User: One target arginine stands out: it sits in a loop right after a strand that carries another arginine, close to a short helix rich in phenylalanine. The target is a DUF6985 domain-containing protein from Massilia, and the binder is a nanobody.
Target sequence: MNVPNMFGLFKSRPCHHPDLGTLTRSRGMWRGALRLASHPVPVAVSGTRQGPDAAALAAACAAPGLLPGWMPIVARALFDHYAPGLDAYRRGEFDTADDPFPLISKPAEVWKHVKLVFLAASPVDGQMMTELGYETAWDIEHTLCARFVGNDFIELNGSVLPP
Starting nanobody, the first reference: QVQLVESGGGLVQAGGSLRLSCAASGYTDGIQYYGWFRQAPGKEREGVAAMDVLDDDTLYADSVKGRFTISRDKGKNTVYLQMDSLKPEDTATYYCAAARDDDFSERNIHWGQGTQVTVSS

Predicted structure:
């Protein structure tokens, strides 16, 4: 192998996945893309330098088929996260001059005010966790991650950094 | 900008040991790899040892495997090269290097100034 420096030996060769496209490894994750909700979404799956984990690939690839059932659950969780902010807004408790506060009256309306920015699959405490990362108009400081184990919703988590 | 400063080089007899240190300072966030390279007079620079700081995985040149150990002190932003059973063939200027991600082109590797190691017969 013609490697002009030793660091190149750490570089994992890209691999191709029929659903995720070209997977490249960066910052400890194998990264590709998956079409979700009519748009390509960045995907990061766990693995080693030798390749992505089969279980993580399976979880990521299952997400498009599961997403229709997940959306009402996630909408409820996002709305519950939103609602305290509406109360504070109505009391005049924060500045909205540069960031208009959205007025949302029911869970289904959240989708106009969020953006799915990543899908991630990696083990957490020995279980394969699928995460859907959302940016929201009412909490620009955080990315909110809807977490699933298989088909089971675990939580909406605002403390998770994008992969 | 990151700066890398090597120390610990010197003159040693064959069979001896040295420990090289590389202190990293400045903007060190995002450095994913550290390594040691060496260059003897009239020869091309070659990799000696390297590590991935994310999982502490290491790589060694065949010529030093079993004799040299790369390690780091996470708290001090310092990388070490323990060199045991030194041979005259190990005589070279040793350079610390750092890389942030998968861009390993020469302009994207951060290099120290080097420290001389001389192994006498």
């Amino acid at each position: 192998m013609n490697v002009p420096n030793m660091f190149g030996l750490f570089k994992s060769r890209p691999c191709h996945h029929p659903d995720l496209g070209t997977l490249t490894r960066s910052r400890g994750m194998w990264r590709g893309a998956l079409r979700l909700a009519s748009h390509p979404v960045p995907v990061a799956v766990s693995g080693t330098r030798q390749g992505p984990d089969a279980a993580a690939l399976a979880a990521a690839c299952a997400a498009p088929g599961l997403l229709p059932g997940w959306m009402p659950i996630v909408a409820r969780a996002l709305f519950d996260h939103y609602a305290p902010g509406l109360d504070a807004y109505r009391r005049g408790e924060f500045d909205t001059a540069d960031d208009p506060f959205p007025l949302i009256s029911k869970p289904a309306e959240v989708w106009k005010h969020v953006k799915l920015v990543f899908l991630a699959a990696s083990p957490v405490d020995g279980q394969m966790m699928t995460e859907l990362g959302y940016e929201t108009a009412w909490d620009i400081e955080h990315t909110l991650c809807a977490r699933f184990v298989g088909n089971d919703f675990i939580e909406l988590n605002g403390s998770v950094l994008p992969p | 900008q990151v700066q890398l400063v090597e120390s610990g080089g010197g003159l040693v007899q064959a069979g001896g040991s040295l420990r090289l240190s590389c202190a990293a300072s400045g903007y060190t966030d995002g450095i994913q790899y550290y390594g040691w390279f060496r260059q003897a007079p009239g020869k091309e620079r070659e990799g000696v040892a390297a590590m991935d700081v994310l999982d502490d995985d290491t790589l060694y040149a065949d010529s030093v495997k079993g004799r040299f150990t790369i390690s780091r002190d996470k708290g001090k932003n310092t990388v070490y090269l323990q060199m045991d059973s030194l041979k005259p063939e190990d005589t070279a200027t040793y350079y610390c290097a750092a890389a942030r991600d998968d861009d390993f082109s020469e302009r994207n590797i951060h290099w120290g100034q080097g420290t001389q190691v001389t192994v006498s017969s």
Which residues are these, and how far can the answers be trusted?

Reply: The arginine is the target's R27, following T24, R25 and S26. The helix holds M6, F7, G8, L9 and F10, and R49 lies in a nearby loop. Numbers run sequentially along each chain, not in an antibody scheme. Structures and verdicts alike are computed, with no experiment behind them. The starting nanobody has no reliable predicted pose, so its own contacts can't be described.

User: Would the Y34L, L54I variant, changed in CDR1 and CDR2, be preferred over the reference for engaging the target?

Reply: No; neither is predicted to bind better, so the reference stays. In the variant's model, L34 only grazes the target's F7, and I54 finds no lasting partner. Both substitutions leave nonpolar side chains, and neither appears to gain a real foothold.

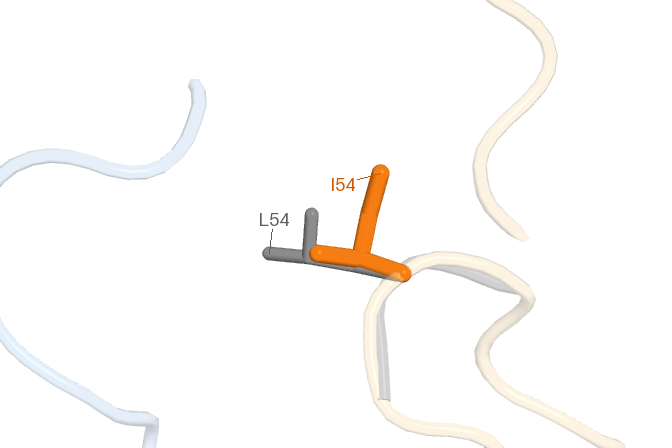
Close-up of L54I, old side chain gray and new one orange, with the old binder laid onto the new pose; target residues are blue where shown, but none is close enough to be drawn here. Here and below, any dashes link polar atoms that lie close in one sampled model; the text follows the consensus of the predictions, so the two can differ.

User: Evaluate G30Y and Q32E in CDR1 with A99S in CDR3: better binder, worse binder, or equivalent?

Reply: Worse binder, by prediction, and the reference stays. The set adds an aromatic ring at 30, a negative charge at 32 and a small hydroxyl at 99. Neither the old nor the new residues are placed reliably, so the contacts don't explain the drop.

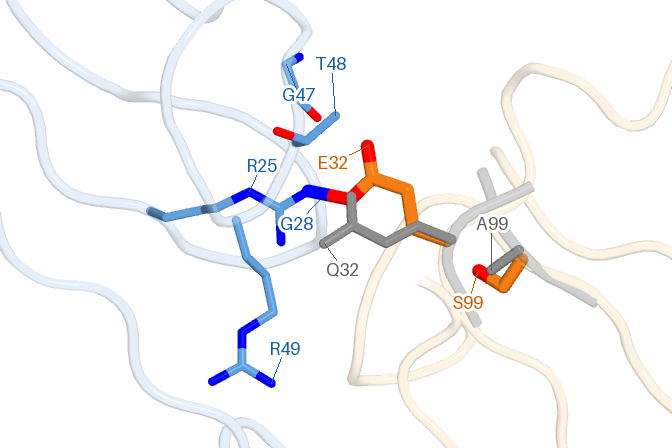
Close-up of Q32E and A99S, with the old binder laid onto the new pose, near the target's R25, G28, G47, T48 and R49.

User: If we make F104D and N108D, both in CDR3, do we lose affinity?

Reply: No, predicted affinity is about the same, and the reference stays. F104D trades an aromatic ring for an acid, and N108D adds another negative charge. With no dependable pose before or after, there is no contact to credit or blame.

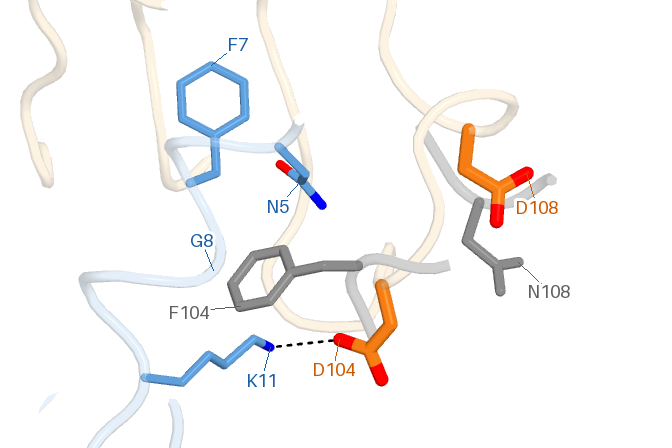
Close-up of F104D and N108D near the target's N5, F7, G8 and K11.

User: Hey, G30Y and Q32E again, this time with L54F in CDR2: good idea or bad idea for binding?

Reply: Good idea: predicted affinity rises by a large margin, and this variant becomes the reference. The E32 side chain now hydrogen-bonds to the backbone of the target's R27, and F54 lies against R27 itself. Y30 has no stable contact yet. An aromatic ring can sit well against an arginine, which may be why F54 suits this spot. Y30 and E32 also appeared in the losing set with A99S, so they don't seem sufficient alone.

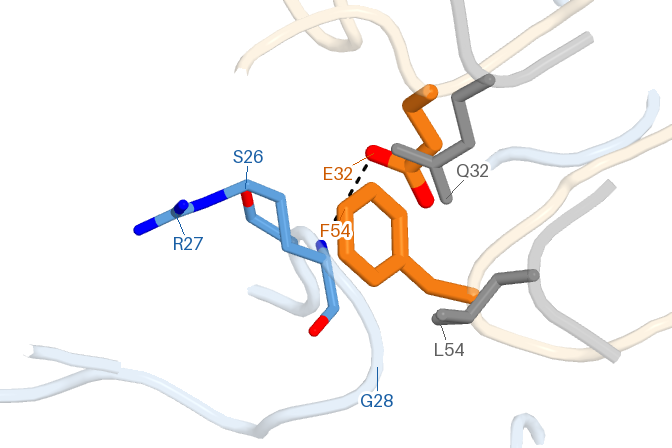
Close-up of Q32E and L54F beside the target's S26, R27 and G28.

User: Is the variant with D55Q and D57V in CDR2 and D101N in CDR3 expected to keep, gain or lose binding to the target?

Reply: Likely to lose binding, and heavily; the reference stays. There, D55 forms a salt bridge with the target's R25. D57 pairs with R49 and touches F10, while D101 hydrogen-bonds with S26 and, through its backbone, to K11. The variant has no trustworthy pose. A plausible reason is that Q55 and V57 give up negative charges facing arginines, though the three substitutions can't be separated.

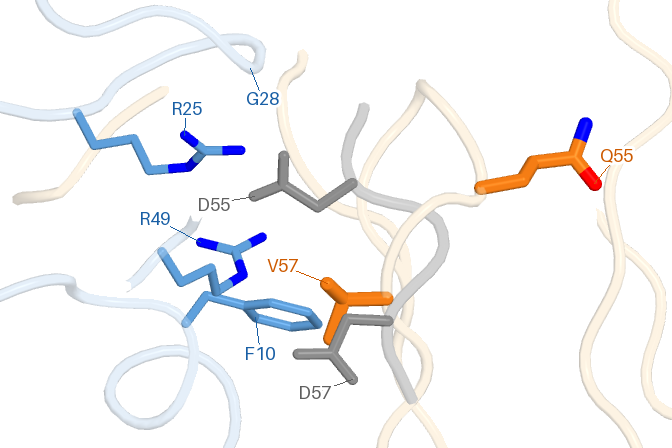
Close-up of D57V and D55Q near the target's F10, R25, G28 and R49.

User: Could you give me your verdict on Y34Q and G35L in CDR1, F54L in CDR2 and F104H in CDR3: a help, a hindrance, or neither for binding the target?

Reply: A hindrance, with a large predicted loss, so the reference stays. In it, Y34 and G35 make only slight contact with the target's F7. F54 covers R27, and F104 rests on P4, F7 and G8. None of the replacements is placed reliably. Losing two aromatic rings from the interface may be the main cost, but the set doesn't isolate either.

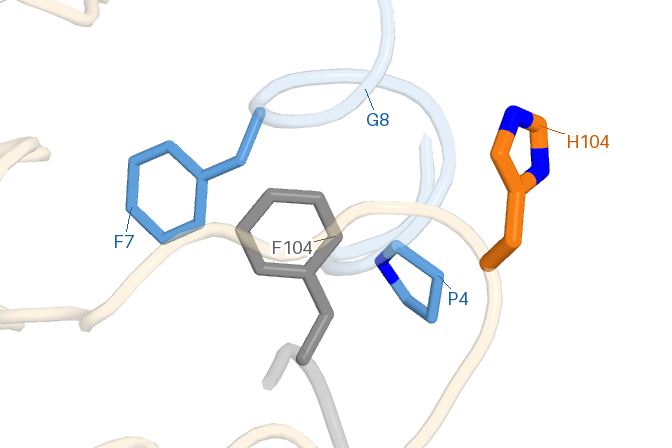
Close-up of F104H, with the variant laid onto the earlier design's pose, near the target's P4, F7 and G8.

User: Would the D29I, E106D variant, changed in CDR1 and CDR3, be preferred over the reference?

Reply: Yes, it is predicted to bind better, and it becomes the reference. D29 had no steady partner, whereas I29 rests on the target's L161. Position 106 has no stable contact with either acid. E32 also gains contact with R27. Nonpolar isoleucine is a more natural neighbor for leucine than a charged aspartate, which may explain part of the gain.

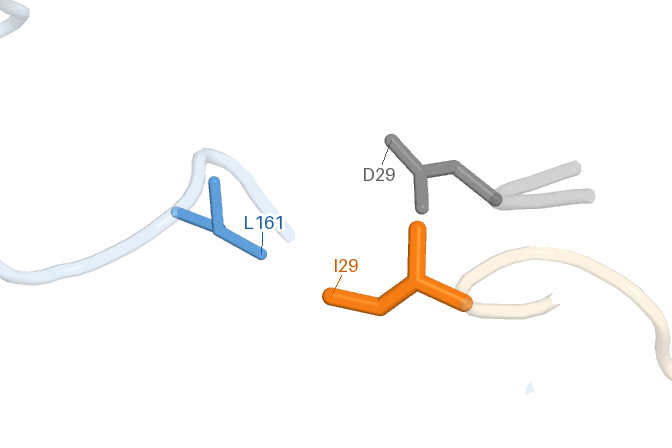
Close-up of D29I beside the target's L161.

User: Evaluate Y30G in CDR1 with F54L, D55E and D57E in CDR2: better binder, worse binder, or equivalent?

Reply: Worse binder, by a large predicted margin; the reference stays. Y30 and F54 both lie against the target's R27 there, and G30 and L54 find nothing steady. E55 keeps the salt bridge with R25 but loses the one with R49, while E57 keeps its pairing with R49 and loses F10. E32 swings from R27 to R25, and I29 lets go of L161. New contacts from A97 and I109 to F7 don't make up for this. Losing both aromatic side chains over R27 is a likely factor, but four substitutions came together.

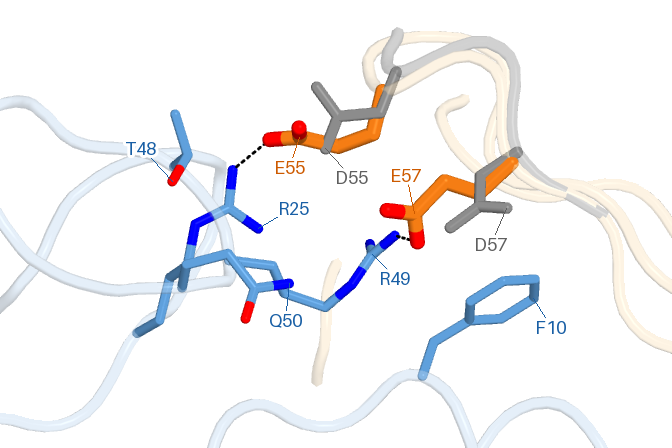
Close-up of D55E and D57E, with the old binder laid onto the new pose, near the target's F10, R25, T48, R49 and Q50.

User: If we make D57E in CDR2 with D101G and S105P in CDR3, do we lose affinity?

Reply: Yes, predicted affinity falls sharply, and the reference stays. E57 still touches the target's F10 and R49 but no longer forms D57's salt bridge. G101 keeps a backbone hydrogen bond to S26 and loses the one to K11. P105 gains F7, and R45, A97 and D106 pick up V3, F7 and P4. Against that, Y30 leaves R27 and F104 leaves P4 and F7. The lost charge pairing and aromatic contacts may outweigh the gains.

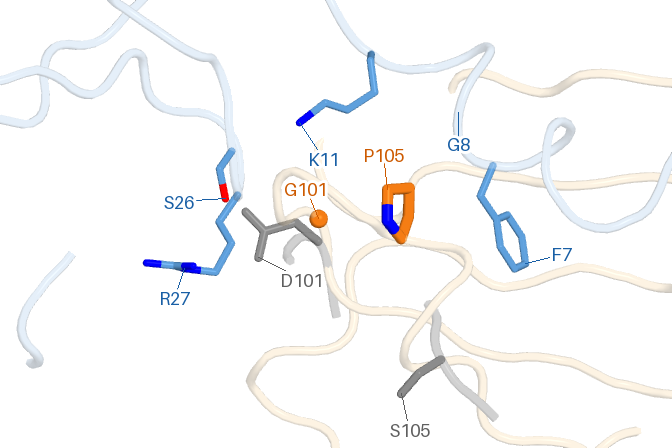
Close-up of D101G and S105P near the target's F7, G8, K11, S26 and R27.

User: Hey, Y30R and Y34F in CDR1 with F54Y and L59G in CDR2: good idea or bad idea for binding?

Reply: Bad idea; predicted binding drops a long way, and the reference stays. In it, Y30 and F54 sit against the target's R27, L59 covers L9 and F10, and Y34 just grazes F7. The variant's pose is unreliable. One likely problem is R30, which would bring a positive charge toward R27, but the others could matter as much.

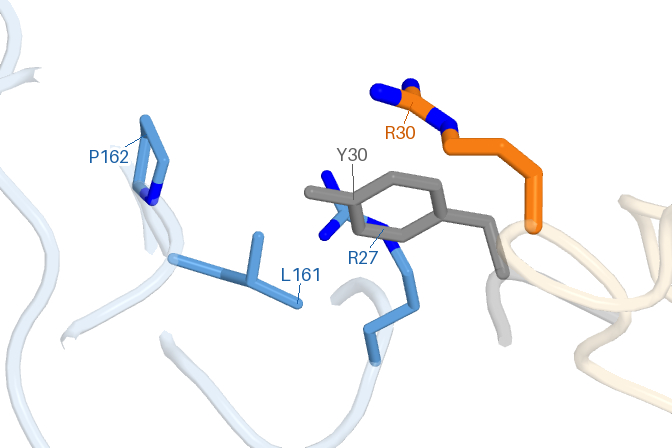
Close-up of Y30R, with the variant laid onto the earlier design's pose, near the target's R27, L161 and P162.

User: Is the D55S, T58R variant, changed twice in CDR2, expected to keep, gain or lose binding?

Reply: Likely to lose binding, by a large margin; the reference stays. D55 forms salt bridges with the target's R25 and R49, while S55 offers only slight contact with R25 and G28. Position 58 brushes F10 either way. D101 and F104 also lose their contacts with S26 and P4. Uncharged serine can't pair with the arginines, which probably accounts for much of the loss.

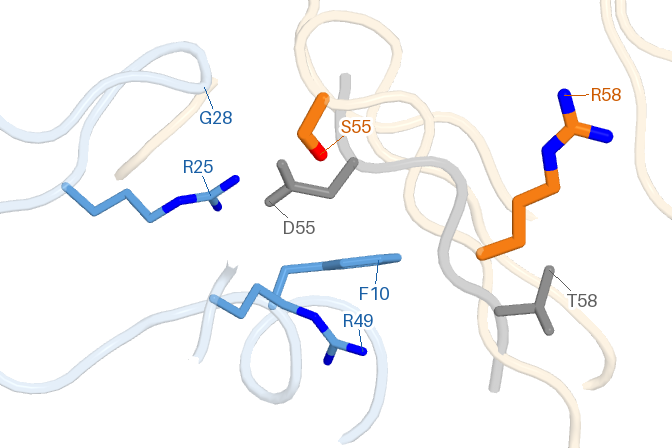
Close-up of D55S and T58R near the target's F10, R25, G28 and R49.

User: What is your verdict on F54L with D55E, both in CDR2: a help, a hindrance, or neither?

Reply: A hindrance, with a large predicted drop, so the reference stays. F54 covers the target's R27, but L54 only skims G28. E55 keeps its salt bridge with R25 and its contact with R49, without the second salt bridge. E32 moves from R27 to pair with R25, and I29 loses L161, despite new contacts from D57 to R49 and A97 to F7. Leucine has no aromatic face to offer R27, a possible reason for the shift.

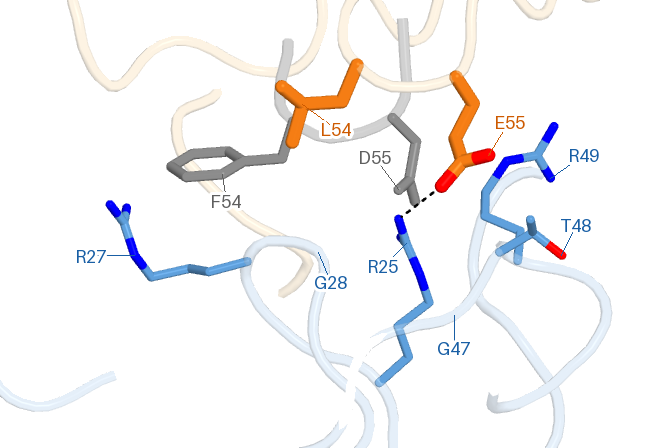
Close-up of D55E and F54L near the target's R25, R27, G28, G47, T48 and R49.

User: Would the variant with D52Q and F54N in CDR2 and D101S in CDR3 be preferred over the reference?

Reply: No, the reference is predicted to bind far better, and it stays. Its D52 pairs with the target's R49 and touches F10, its F54 covers R27, and its D101 bonds with S26 and K11. The variant has no dependable pose. Q52 removes a negative charge facing R49, a likely part of the cost, though nothing here isolates it.

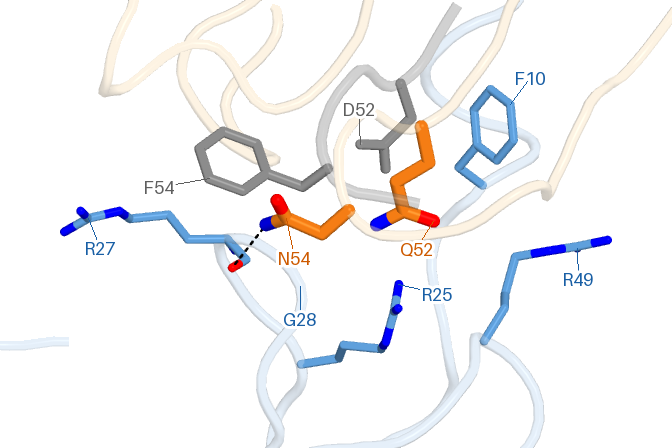
Close-up of D52Q and F54N near the target's F10, R25, R27, G28 and R49.

User: Evaluate E32P in CDR1 with A97S and F104Y in CDR3: better binder, worse binder, or equivalent?

Reply: Worse binder, again by a large predicted margin; the reference stays. E32 holds the target's R27, touching it and hydrogen-bonding to its backbone, and P32 finds no steady partner. S97 makes fuller contact with F7 than A97 did. Y104 keeps F7 and adds G8 and K11 but loses P4. F54 gains G28, while backbone hydrogen bonds from G47 to M1 and D101 to K11 disappear. Proline's side chain can't hydrogen-bond as glutamate's does, which may be the main harm.

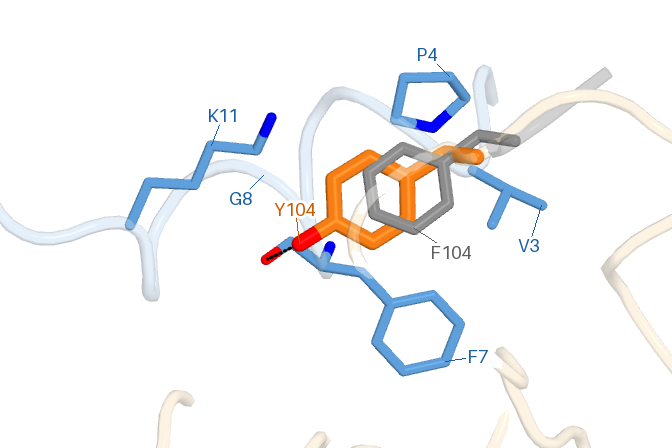
Close-up of F104Y near the target's V3, P4, F7, G8 and K11.

User: If we make D55E and D57E in CDR2 with D101G in CDR3, do we lose affinity?

Reply: No, we are predicted to gain it, and this variant becomes the reference. E55 keeps its salt bridge with the target's R25 and its contact with R49, though not the second salt bridge. E57 keeps both its salt bridge with R49 and its contact with F10. G101 drops to slight contact with S26, but E32 now hydrogen-bonds with S26 and F104 reaches K11. Glutamate preserves the negative charge the arginines favor. These substitutions also appeared in losing sets, so their company seems to matter.

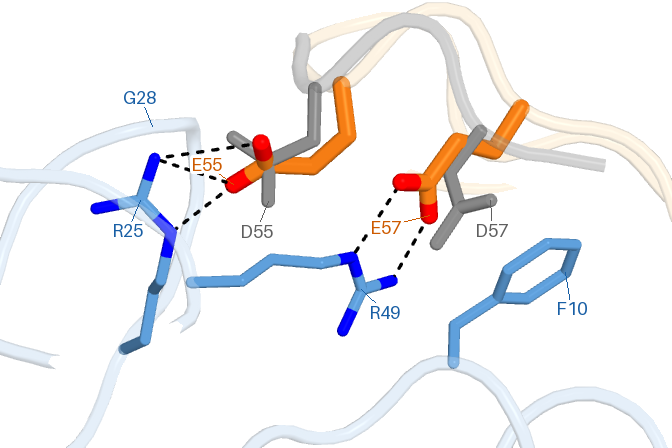
Close-up of D55E and D57E near the target's F10, R25, G28 and R49.

User: Hey, A99S, F104Y, S105P and I109V, all in CDR3: good idea or bad idea for binding?

Reply: Good idea: predicted affinity rises, and this variant becomes the reference. S99 stays on the target's F7. Y104 loses F104's contacts with P4, F7 and K11, but P105 takes up F7 and K11, and V109 trades V3 for F7. Framework residues E44, R45 and E46 reach M1, V3 and P4. E32 gives up S26, and G47 its backbone bond with M1. Proline's nonpolar ring suits F7, a possible contributor to the gain.

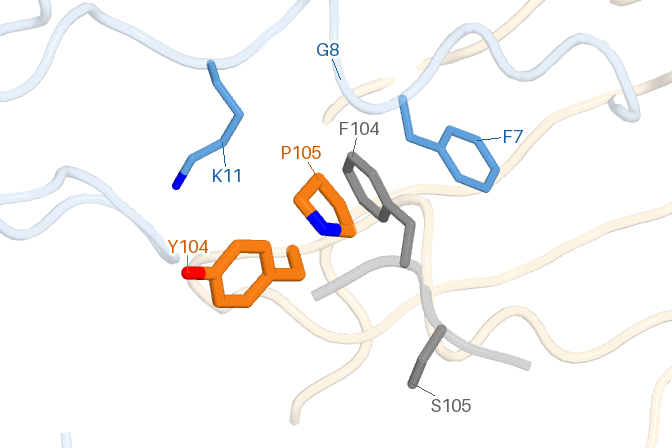
Close-up of F104Y and S105P, with the old binder laid onto the new pose, near the target's F7, G8 and K11.

User: Is the variant with Y30G and E32Q in CDR1 and P105S and V109I in CDR3 expected to keep, gain or lose binding?

Reply: Likely to lose binding, by a large margin; the reference stays. Y30 lies against the target's R27 and its side chain hydrogen-bonds to the backbone of P162, while G30 only skims R27. Q32 keeps the hydrogen bond to R27's backbone but not the wider contact. S105 loses F7 and K11, and I109 stays on F7. E44 and E46 lose M1 and P4. F37 gains M6, and R100 no longer crowds R27 with like charge, yet neither rescues the variant. Glycine's lack of a side chain is one likely cause among several.

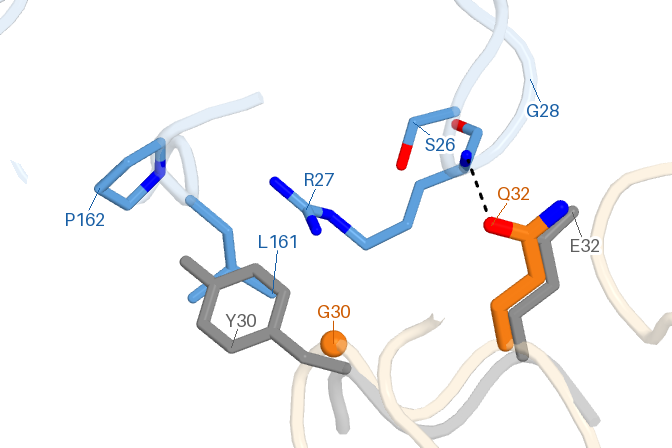
Close-up of E32Q and Y30G near the target's S26, R27, G28, L161 and P162.

User: What is your verdict on E32S in CDR1, A50L in CDR2 and D106W in CDR3: a help, a hindrance, or neither?

Reply: A hindrance, with a large predicted loss, so the reference stays. There, E32 holds the target's R27 and A50 nestles against M6, F7 and F10. D106 hydrogen-bonds with N5 and, through its side chain, to the backbone of G8. The variant isn't placed reliably. Tryptophan lacks the acid group that D106 uses, a plausible cost, but the three changes can't be told apart.

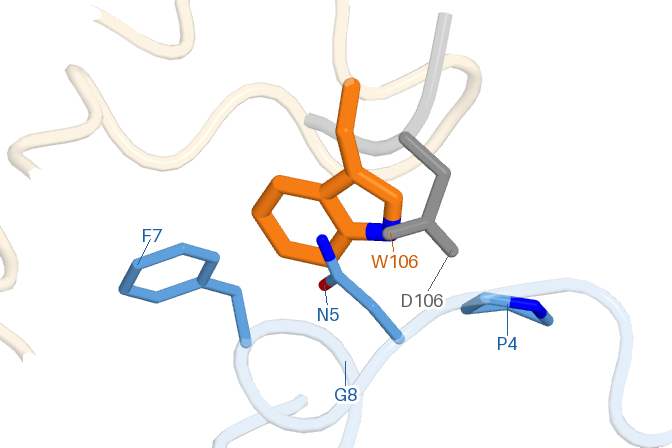
Close-up of D106W near the target's P4, N5, F7 and G8.

User: Which design comes out best overall, and what is its sequence?

Reply: The variant carrying A99S, F104Y, S105P and I109V on top of the earlier gains. It is predicted to bind far better than the starting nanobody, with a confident modelled interface.
Final sequence: QVQLVESGGGLVQAGGSLRLSCAASGYTIYIEYYGWFRQAPGKEREGVAAMDVFEDETLYADSVKGRFTISRDKGKNTVYLQMDSLKPEDTATYYCAASRGDDYPDRNVHWGQGTQVTVSS

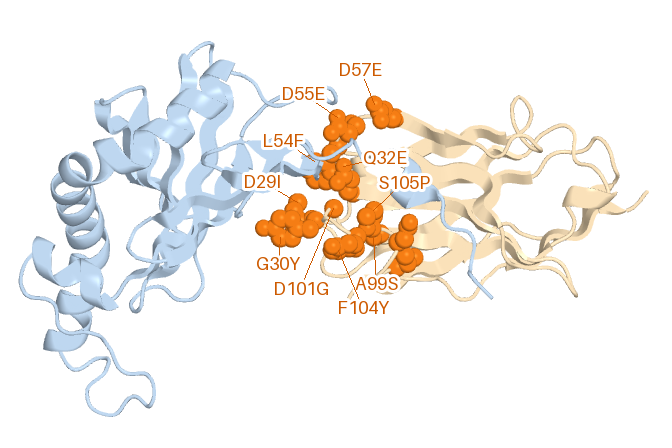
The whole final complex, target pale blue and binder pale orange, with the side chains that differ from the start as orange spheres.

User: So what does this target want from a binder?

Reply: The predictions favor negative charge facing the arginines: D52 and E57 toward the target's R49, and E55 toward R25. Aspartate also served at 55 and 57, while every uncharged replacement tried at these three positions came in a losing set. Around R27 they favor E32 with Y30 and F54. All replacements of F54 lost, even tyrosine, though always alongside other changes.

Against the helix and the chain's start, they favor snug, mostly nonpolar contacts: A50, L59, A97, P105 and V109, with I29 reaching L161 at the far edge. P105 lost in one set and won in another, so its value depends on its surroundings. D106 suits N5 and G8. Position 104 is less clear, since Y104 appears in both a losing set and the best design, where it has no steady contact.

What to avoid is stripping away the acids or the aromatic cover on R27, or adding positive charge nearby: both sets that introduced an arginine lost. R100 already sits close to R27 with like charge, so it is a reasonable position to examine next, though no substitution there has been tried.